User: The target is the heterocyst frequency control protein PatD from Oscillatoriales: MLTKEFHKAIAQFRQSLEKLQKTMVSDQSDVNQMTEAFGEVQTVFESRIMQLCDSDSQLQLQSYITETHKQMRLLGLDLRFLKASRHSATTRERLASMRDRISILIGYSTVVLDKTID

The starting design is a 65-residue minibinder: DELLEELIKDIKEFFEDFRDILDEFEEFYGPDIGRKAAKELVKEFLKEMKKYLEDLLEELEEEEE

Structure prediction before any mutation:
Amino acid sequence: MLTKEFHKAIAQFRQSLEKLQKTMVSDQSDVNQMTEAFGEVQTVFESRIMQLCDSDSQLQLQSYITETHKQMRLLGLDLRFLKASRHSATTRERLASMRDRISILIGYSTVVLDKTID
Amino acid sequence: DELLEELIKDIKEFFEDFRDILDEFEEFYGPDIGRKAAKELVKEFLKEMKKYLEDLLEELEEEEE
């Protein structure tokens, strides 16, 4: 069972992910804009989502938090590897992988939000 | 000389940052859940590191002419 506070936190997090997703739509993604948007996602994750770990939450919410945490750290590593990329083909592959990961994160949040009482 | 030092430094930093992530998961979720997540993270990190190193090796081979 999700409280209204949990619902708001997850909705805000999904919104930040959608903003990041928008920075990656163009063929020539701007790494600086991506980094800035990712920073916002990470801030919301740390300040809102990770704060949910200290409550007596349902096992399903615990799984959401753990999986989202894992994907957030992998996404951060993706960005680090993207900035270190030296070949355009590798850059395109990493961007595609990052888009997929962002979609997965949005999907996790959407599933949980659809299960809320609200 | 300087290229090799820079490469070693970059690789070392990737592993150090990744180690911090593993420590975070064990600390946040404990030895059961945290270590299971860490094993999955290790597999994904190694896949990405392998690709990074293969690209770097390919670039170095192209410069040997």

Where do they meet?

Model: Two binder helices lie across a mostly helical site. The target's Leu74, Leu77 and Phe81 form a hydrophobic center, bordered by its positively charged Lys70, Arg73, Arg80 and Arg94. Target Met50 lies at one end, and a loop carrying Arg86 and His87 at the other. All structures and binding effects here are predicted rather than measured.

User: Taking the start as the current lead, do the binder replacements Phe14 to Leu and Phe28 to Ile make it less sticky?

Model: No, it is predicted to be about equally sticky. In the first helix, Leu14 keeps contact with target Arg80 and Phe81 but loses Ala84, while Ile28 only grazes target Met50. The smaller hydrophobic side chains seem tolerated together, but neither is kept.

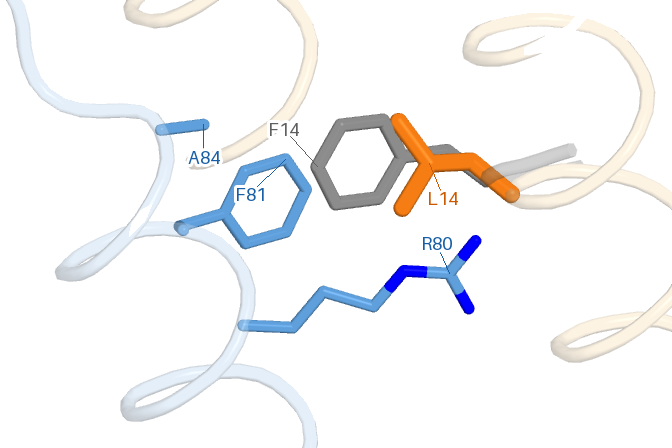
Phe14 to Leu is shown beside target Arg80, Phe81 and Ala84, with the old side chain gray, the new one orange and target residues blue. In every panel, a dashed line is a polar contact in that particular model; the text goes by what most predictions agree on, which may be fewer bonds.

User: What happens to binding with Glu13 to Lys and Phe25 to Tyr?

Model: It likely goes down. Tyr25 gains a hydrogen bond to the backbone of target Lys70 but loses Arg73, and neighboring binder Glu24 lets go of target His69. Lys13 also puts a positive charge near target Arg80. Either replacement could be responsible.

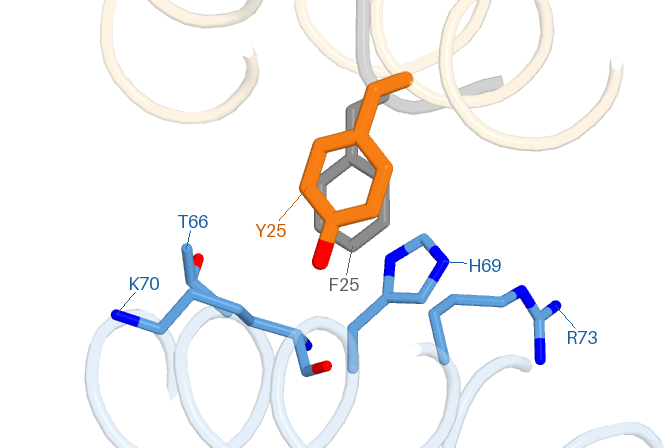
Phe25 to Tyr is shown with target Thr66, His69, Lys70 and Arg73.

User: Do Glu59 to Lys and Glu62 to Phe compromise binding relative to the current lead?

Model: No, this design roughly matches it in the predictions. Near the end of the second helix, Lys59 still touches target Arg86 but gives up the salt bridge, and Phe62 finds no lasting partner. That bridge appears dispensable, and the current lead stays.

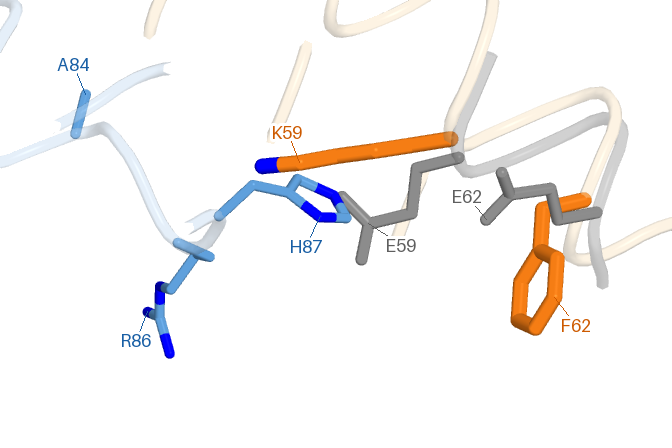
Glu59 to Lys and Glu62 to Phe are shown with target Ala84, Arg86 and His87.

User: Do Asp17 to Gln and Leu56 to Ala give the target a stronger partner?

Model: Yes, a stronger predicted partner. Asp17 forms a salt bridge with target Arg80, whereas the longer, neutral Gln17 hydrogen-bonds to it and rests against both it and target Leu77. This may suit a spot where charged and hydrophobic surfaces meet. Ala56 loses only a faint contact with target Arg86, though the two effects cannot be separated. Both replacements enter the current lead.

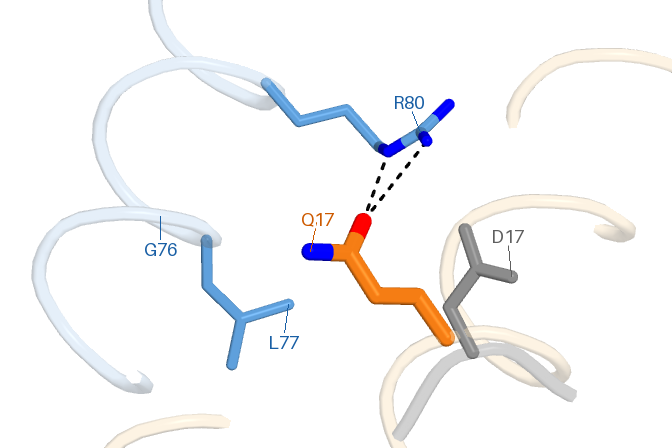
Asp17 to Gln is shown with target Gly76, Leu77 and Arg80.

User: With Leu7 to Trp and Gln17 to Ile, does the binder become less sticky?

Model: No, it is modelled as about equally sticky, and neither is kept. Ile17 still lies against target Leu77 and Arg80 without the hydrogen bond, while binder Asp10 gains a salt bridge to that arginine, perhaps compensating. Trp7 only brushes target Arg86.

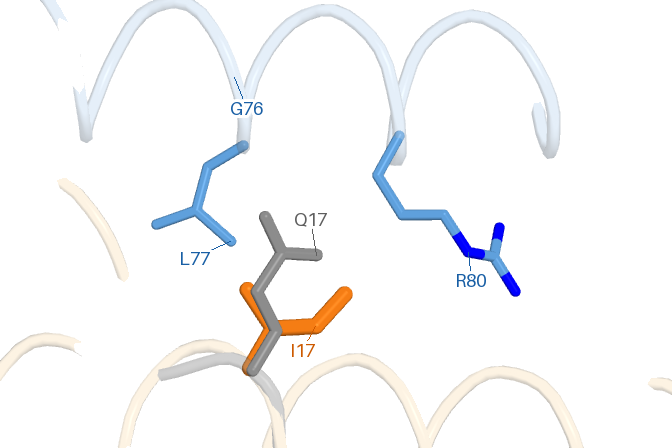
Gln17 to Ile is shown with target Gly76, Leu77 and Arg80.

User: How does binding respond to Leu41 to Val and Lys51 to Glu?

Model: It is expected to go down. Lys51 forms a salt bridge with target Glu93, so Glu51 turns an attraction into a likely repulsion. Val41 still reaches target Lys70 and Leu74 and adds Arg73, but binder Ile21 loses target Leu77, so altered packing may also contribute.

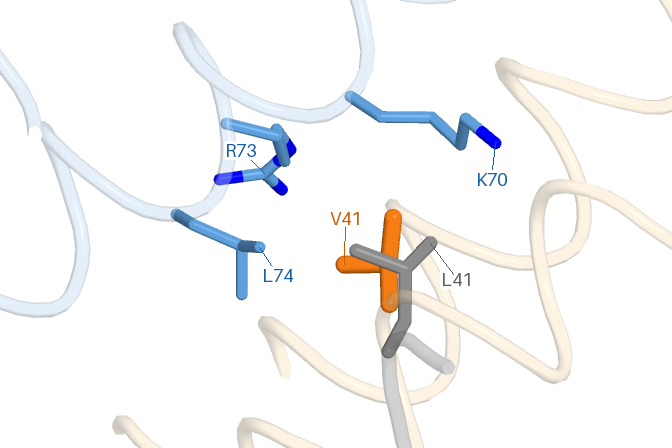
Leu41 to Val is shown with target Lys70, Arg73 and Leu74.

User: Do Tyr52 to Met and Glu59 to His compromise binding?

Model: No, predicted binding about matches the current lead, which stays. Met52 preserves tyrosine's contact with target Phe81, suggesting that a nonaromatic hydrophobic side chain can serve. His59 remains against target Arg86 but loses the salt bridge and the contact with target His87.

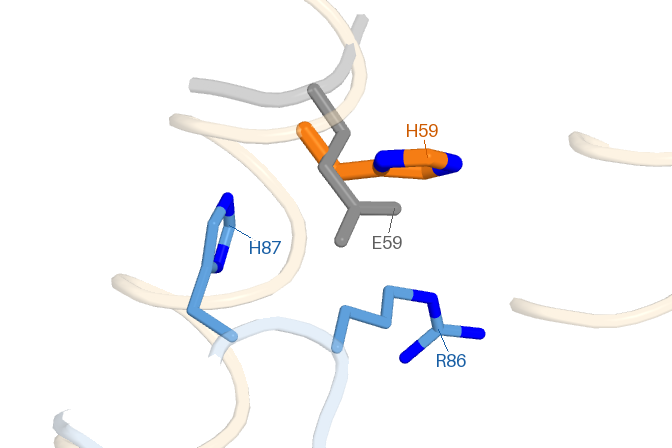
Glu59 to His is shown with target Arg86 and His87.

User: Does the target get a stronger partner with Glu13 to Lys and Glu58 to Asp?

Model: No, a weaker one is predicted. In the current lead, Glu13 forms a salt bridge with target Arg80, which lysine cannot make. The shorter Asp58 also draws back from target His87. Both designs containing Lys13 fare worse, which points toward the charge reversal without isolating it.

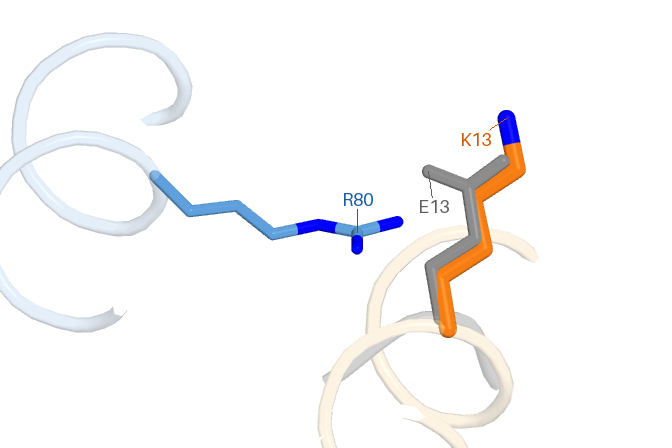
Glu13 to Lys is shown with target Arg80.

User: Is the binder less sticky with Phe14 to Leu and Tyr52 to His?

Model: Yes, it is computed to be less sticky. Leu14 here touches target Leu77 instead of Arg80 and Phe81, while the smaller, polar His52 stays against target Phe81. Since Leu14 is tolerated in an earlier design, His52 or the combination may leave that aromatic ring less well covered.

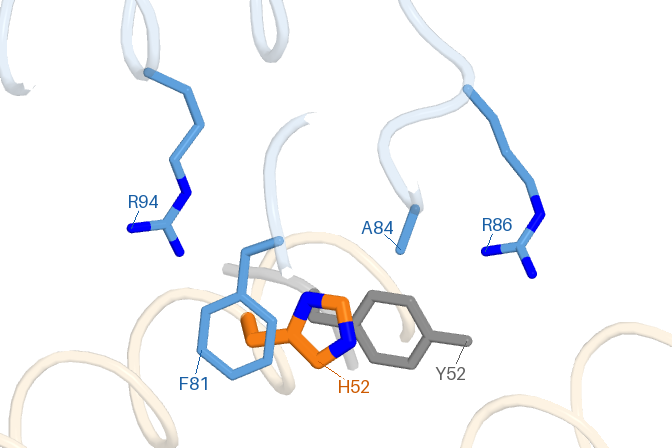
Tyr52 to His is shown with target Phe81, Ala84, Arg86 and Arg94.

User: What happens to binding with Phe14 to Tyr and Glu40 to Lys?

Model: It is predicted to fall sharply. Glu40's salt bridge with target Lys70 gives way to two positive charges close together, a plausible penalty. Tyr14 retains the contacts with target Arg80 and Phe81, although its added hydroxyl could carry a cost of its own.

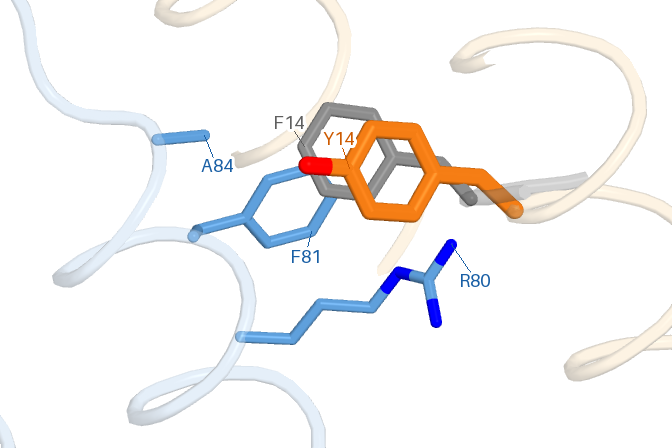
Phe14 to Tyr is shown with target Arg80, Phe81 and Ala84.

User: Is binding compromised by Glu6 to Gln and Glu48 to Val?

Model: No, it is modelled as about level, so the current lead stays. Gln6 loses a salt bridge with target Arg86. Val48 loses a salt bridge and a backbone hydrogen bond with target Arg94 but still touches Phe81. Some salt bridges seem to add little, perhaps because water competes for them.

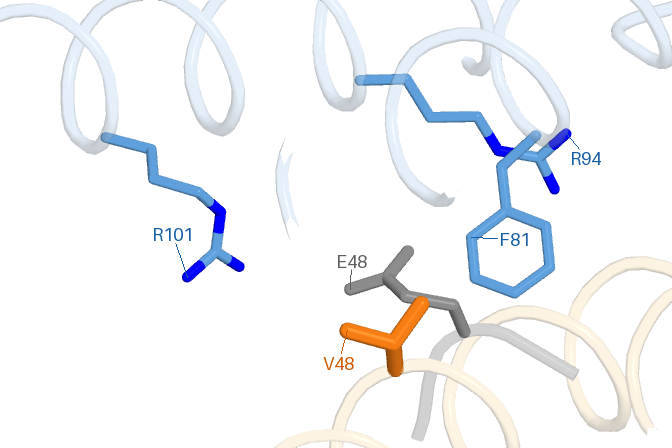
Glu48 to Val is shown with target Phe81, Arg94 and Arg101.

User: Do Glu13 to Asp and Phe14 to Trp make a stronger partner?

Model: No, a far weaker one is predicted. Asp13 keeps the salt bridge with target Arg80, and Trp14 still meets target Arg80 and Phe81. However, binder Phe45 loses target Phe81, and binder Asp55 loses target His87. The bulkier tryptophan may disturb how the second helix sits.

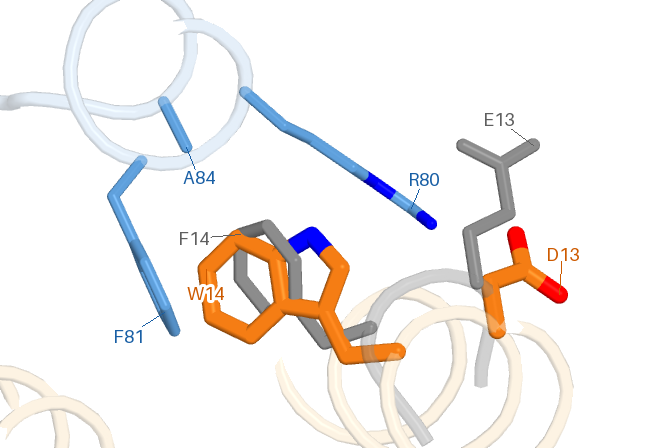
Phe14 to Trp and Glu13 to Asp are shown with target Arg80, Phe81 and Ala84.

User: With Leu7 to Arg and Phe28 to Arg, does the binder become less sticky?

Model: No, it is predicted to become stickier. Arg28 preserves phenylalanine's contacts with target Met50 and Cys53, and adds a hydrogen bond to the Met50 backbone and a salt bridge with target Asp54. Its long stem and charged tip seem to suit this mixed surface. Leu7 has no lasting contact, and Arg7 sits near the like-charged target Arg86, so Arg28 is the likelier contributor, though it is not isolated. Both join the current lead.

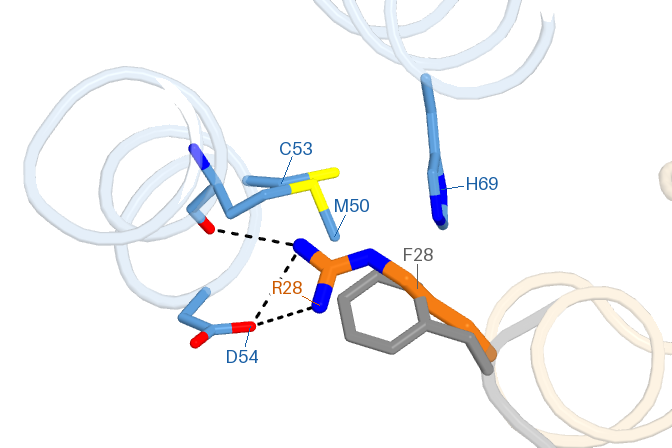
Phe28 to Arg is shown with target Met50, Cys53, Asp54 and His69.

User: What do Tyr52 to His and Glu58 to Lys do to binding?

Model: It likely goes down. His52 keeps target Phe81 but loses Ala84. Position 58 only skims target His87 either way, yet binder Glu59 loses its hydrogen bond to that histidine. His52 again accompanies a weaker prediction, suggesting a poor fit for this hydrophobic patch.

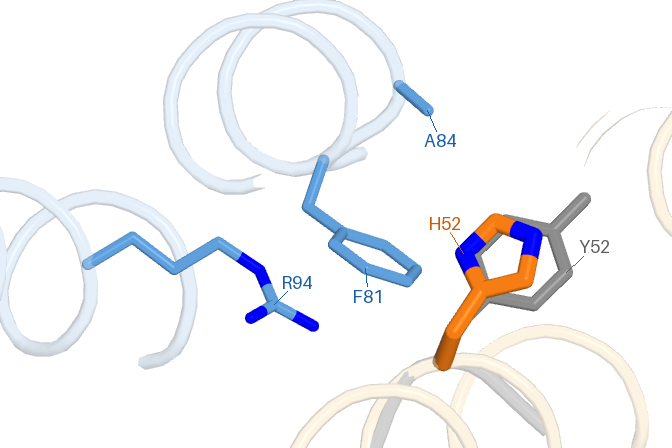
Tyr52 to His is shown with target Phe81, Ala84 and Arg94.

User: Do Glu13 to Tyr and Phe14 to Lys compromise binding?

Model: Yes, severely, according to the predictions. Tyr13 trades the salt bridge with target Arg80 for a hydrogen bond and surface contact. Lys14 loses that arginine and brings a charge beside target Phe81, where shedding water is probably costly.

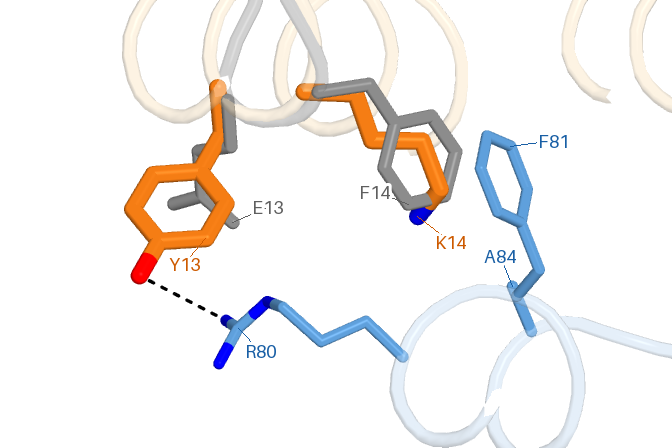
Phe14 to Lys and Glu13 to Tyr are shown with target Arg80, Phe81 and Ala84.

User: Would Gln17 to Leu and Phe18 to Ile give the target a stronger partner?

Model: No, a much weaker one is expected. Leu17 loses glutamine's contacts with target Leu77 and Arg80, and binder Ile21 separates from target Arg73 and Leu77. Phe18 only grazes the target, and Ile18 makes no lasting contact. Since the similarly hydrophobic Ile17 is tolerated earlier, Phe18 may support the binder's own fold, or the side chain's shape at 17 may matter.

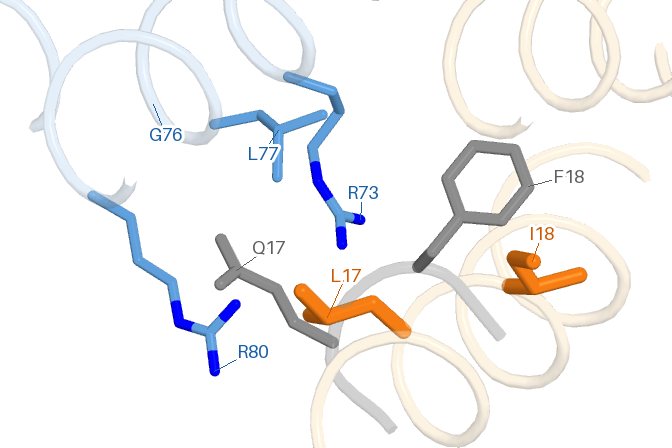
Gln17 to Leu and Phe18 to Ile are shown with target Arg73, Gly76, Leu77 and Arg80.

User: Do Glu58 to Asp and Glu59 to Asp leave the binder less sticky?

Model: No, it is computed to be about as sticky, and neither is kept. Both shorten the side chain while preserving its charge. Asp59 loses close packing against target Arg86 and His87 but still hydrogen-bonds to the histidine, and position 58 remains peripheral.

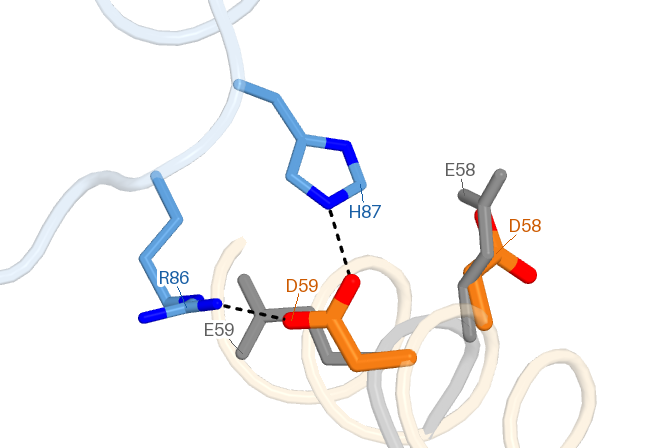
Glu59 to Asp and Glu58 to Asp are shown with target Arg86 and His87.

User: What happens to binding with Glu13 to Trp and Glu59 to Leu?

Model: It is predicted to drop steeply. Trp13 lies against target Leu77 and Arg80 without the salt bridge, apparently displacing its neighbors: binder Phe14 loses that arginine, and binder Gln17 loses its hydrogen bond to it. Leu59 still touches the target loop but gives up the hydrogen bond to His87.

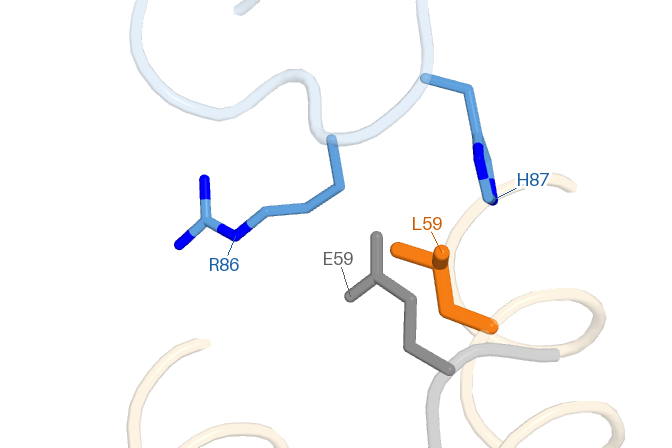
Glu59 to Leu is shown with target Arg86 and His87.

User: Which design comes out best overall?

Model: The design carrying Leu7 to Arg, Asp17 to Gln, Phe28 to Arg and Leu56 to Ala is predicted to bind better than the start, with a confidently modelled interface.

Its sequence is: DELLEERIKDIKEFFEQFRDILDEFEERYGPDIGRKAAKELVKEFLKEMKKYLEDALEELEEEEE

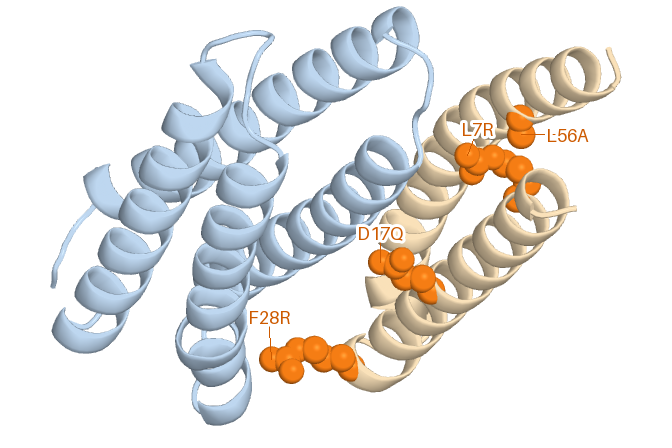
The whole final complex is shown with the target pale blue, the binder pale orange and the side chains that differ from the start as orange spheres.

User: What does this target want from a binder?

Model: The predictions favor a hydrophobic center with matched polar partners around it. Binder Phe14, Phe45, Met49 and Tyr52 surround target Phe81, while binder Ile21, Phe25 and Leu41 cover the target stretch from His69 to Leu77. Phenylalanine is the best-supported choice at 14, and tyrosine or methionine suits 52.

Around that center, they favor binder Glu13 and Gln17 facing target Arg80, binder Arg28 reaching target Asp54, binder Glu40 opposite target Lys70, and binder Lys51 opposite target Glu93. Binder positions 6, 48 and 59 appear more forgiving.

The predictions argue against charge reversals at binder positions 13, 40 and 51, aromatic residues at 13, larger or charged residues at 14, histidine at 52, and Leu17 combined with Ile18. Because the replacements come in pairs, each single-position preference remains an inference.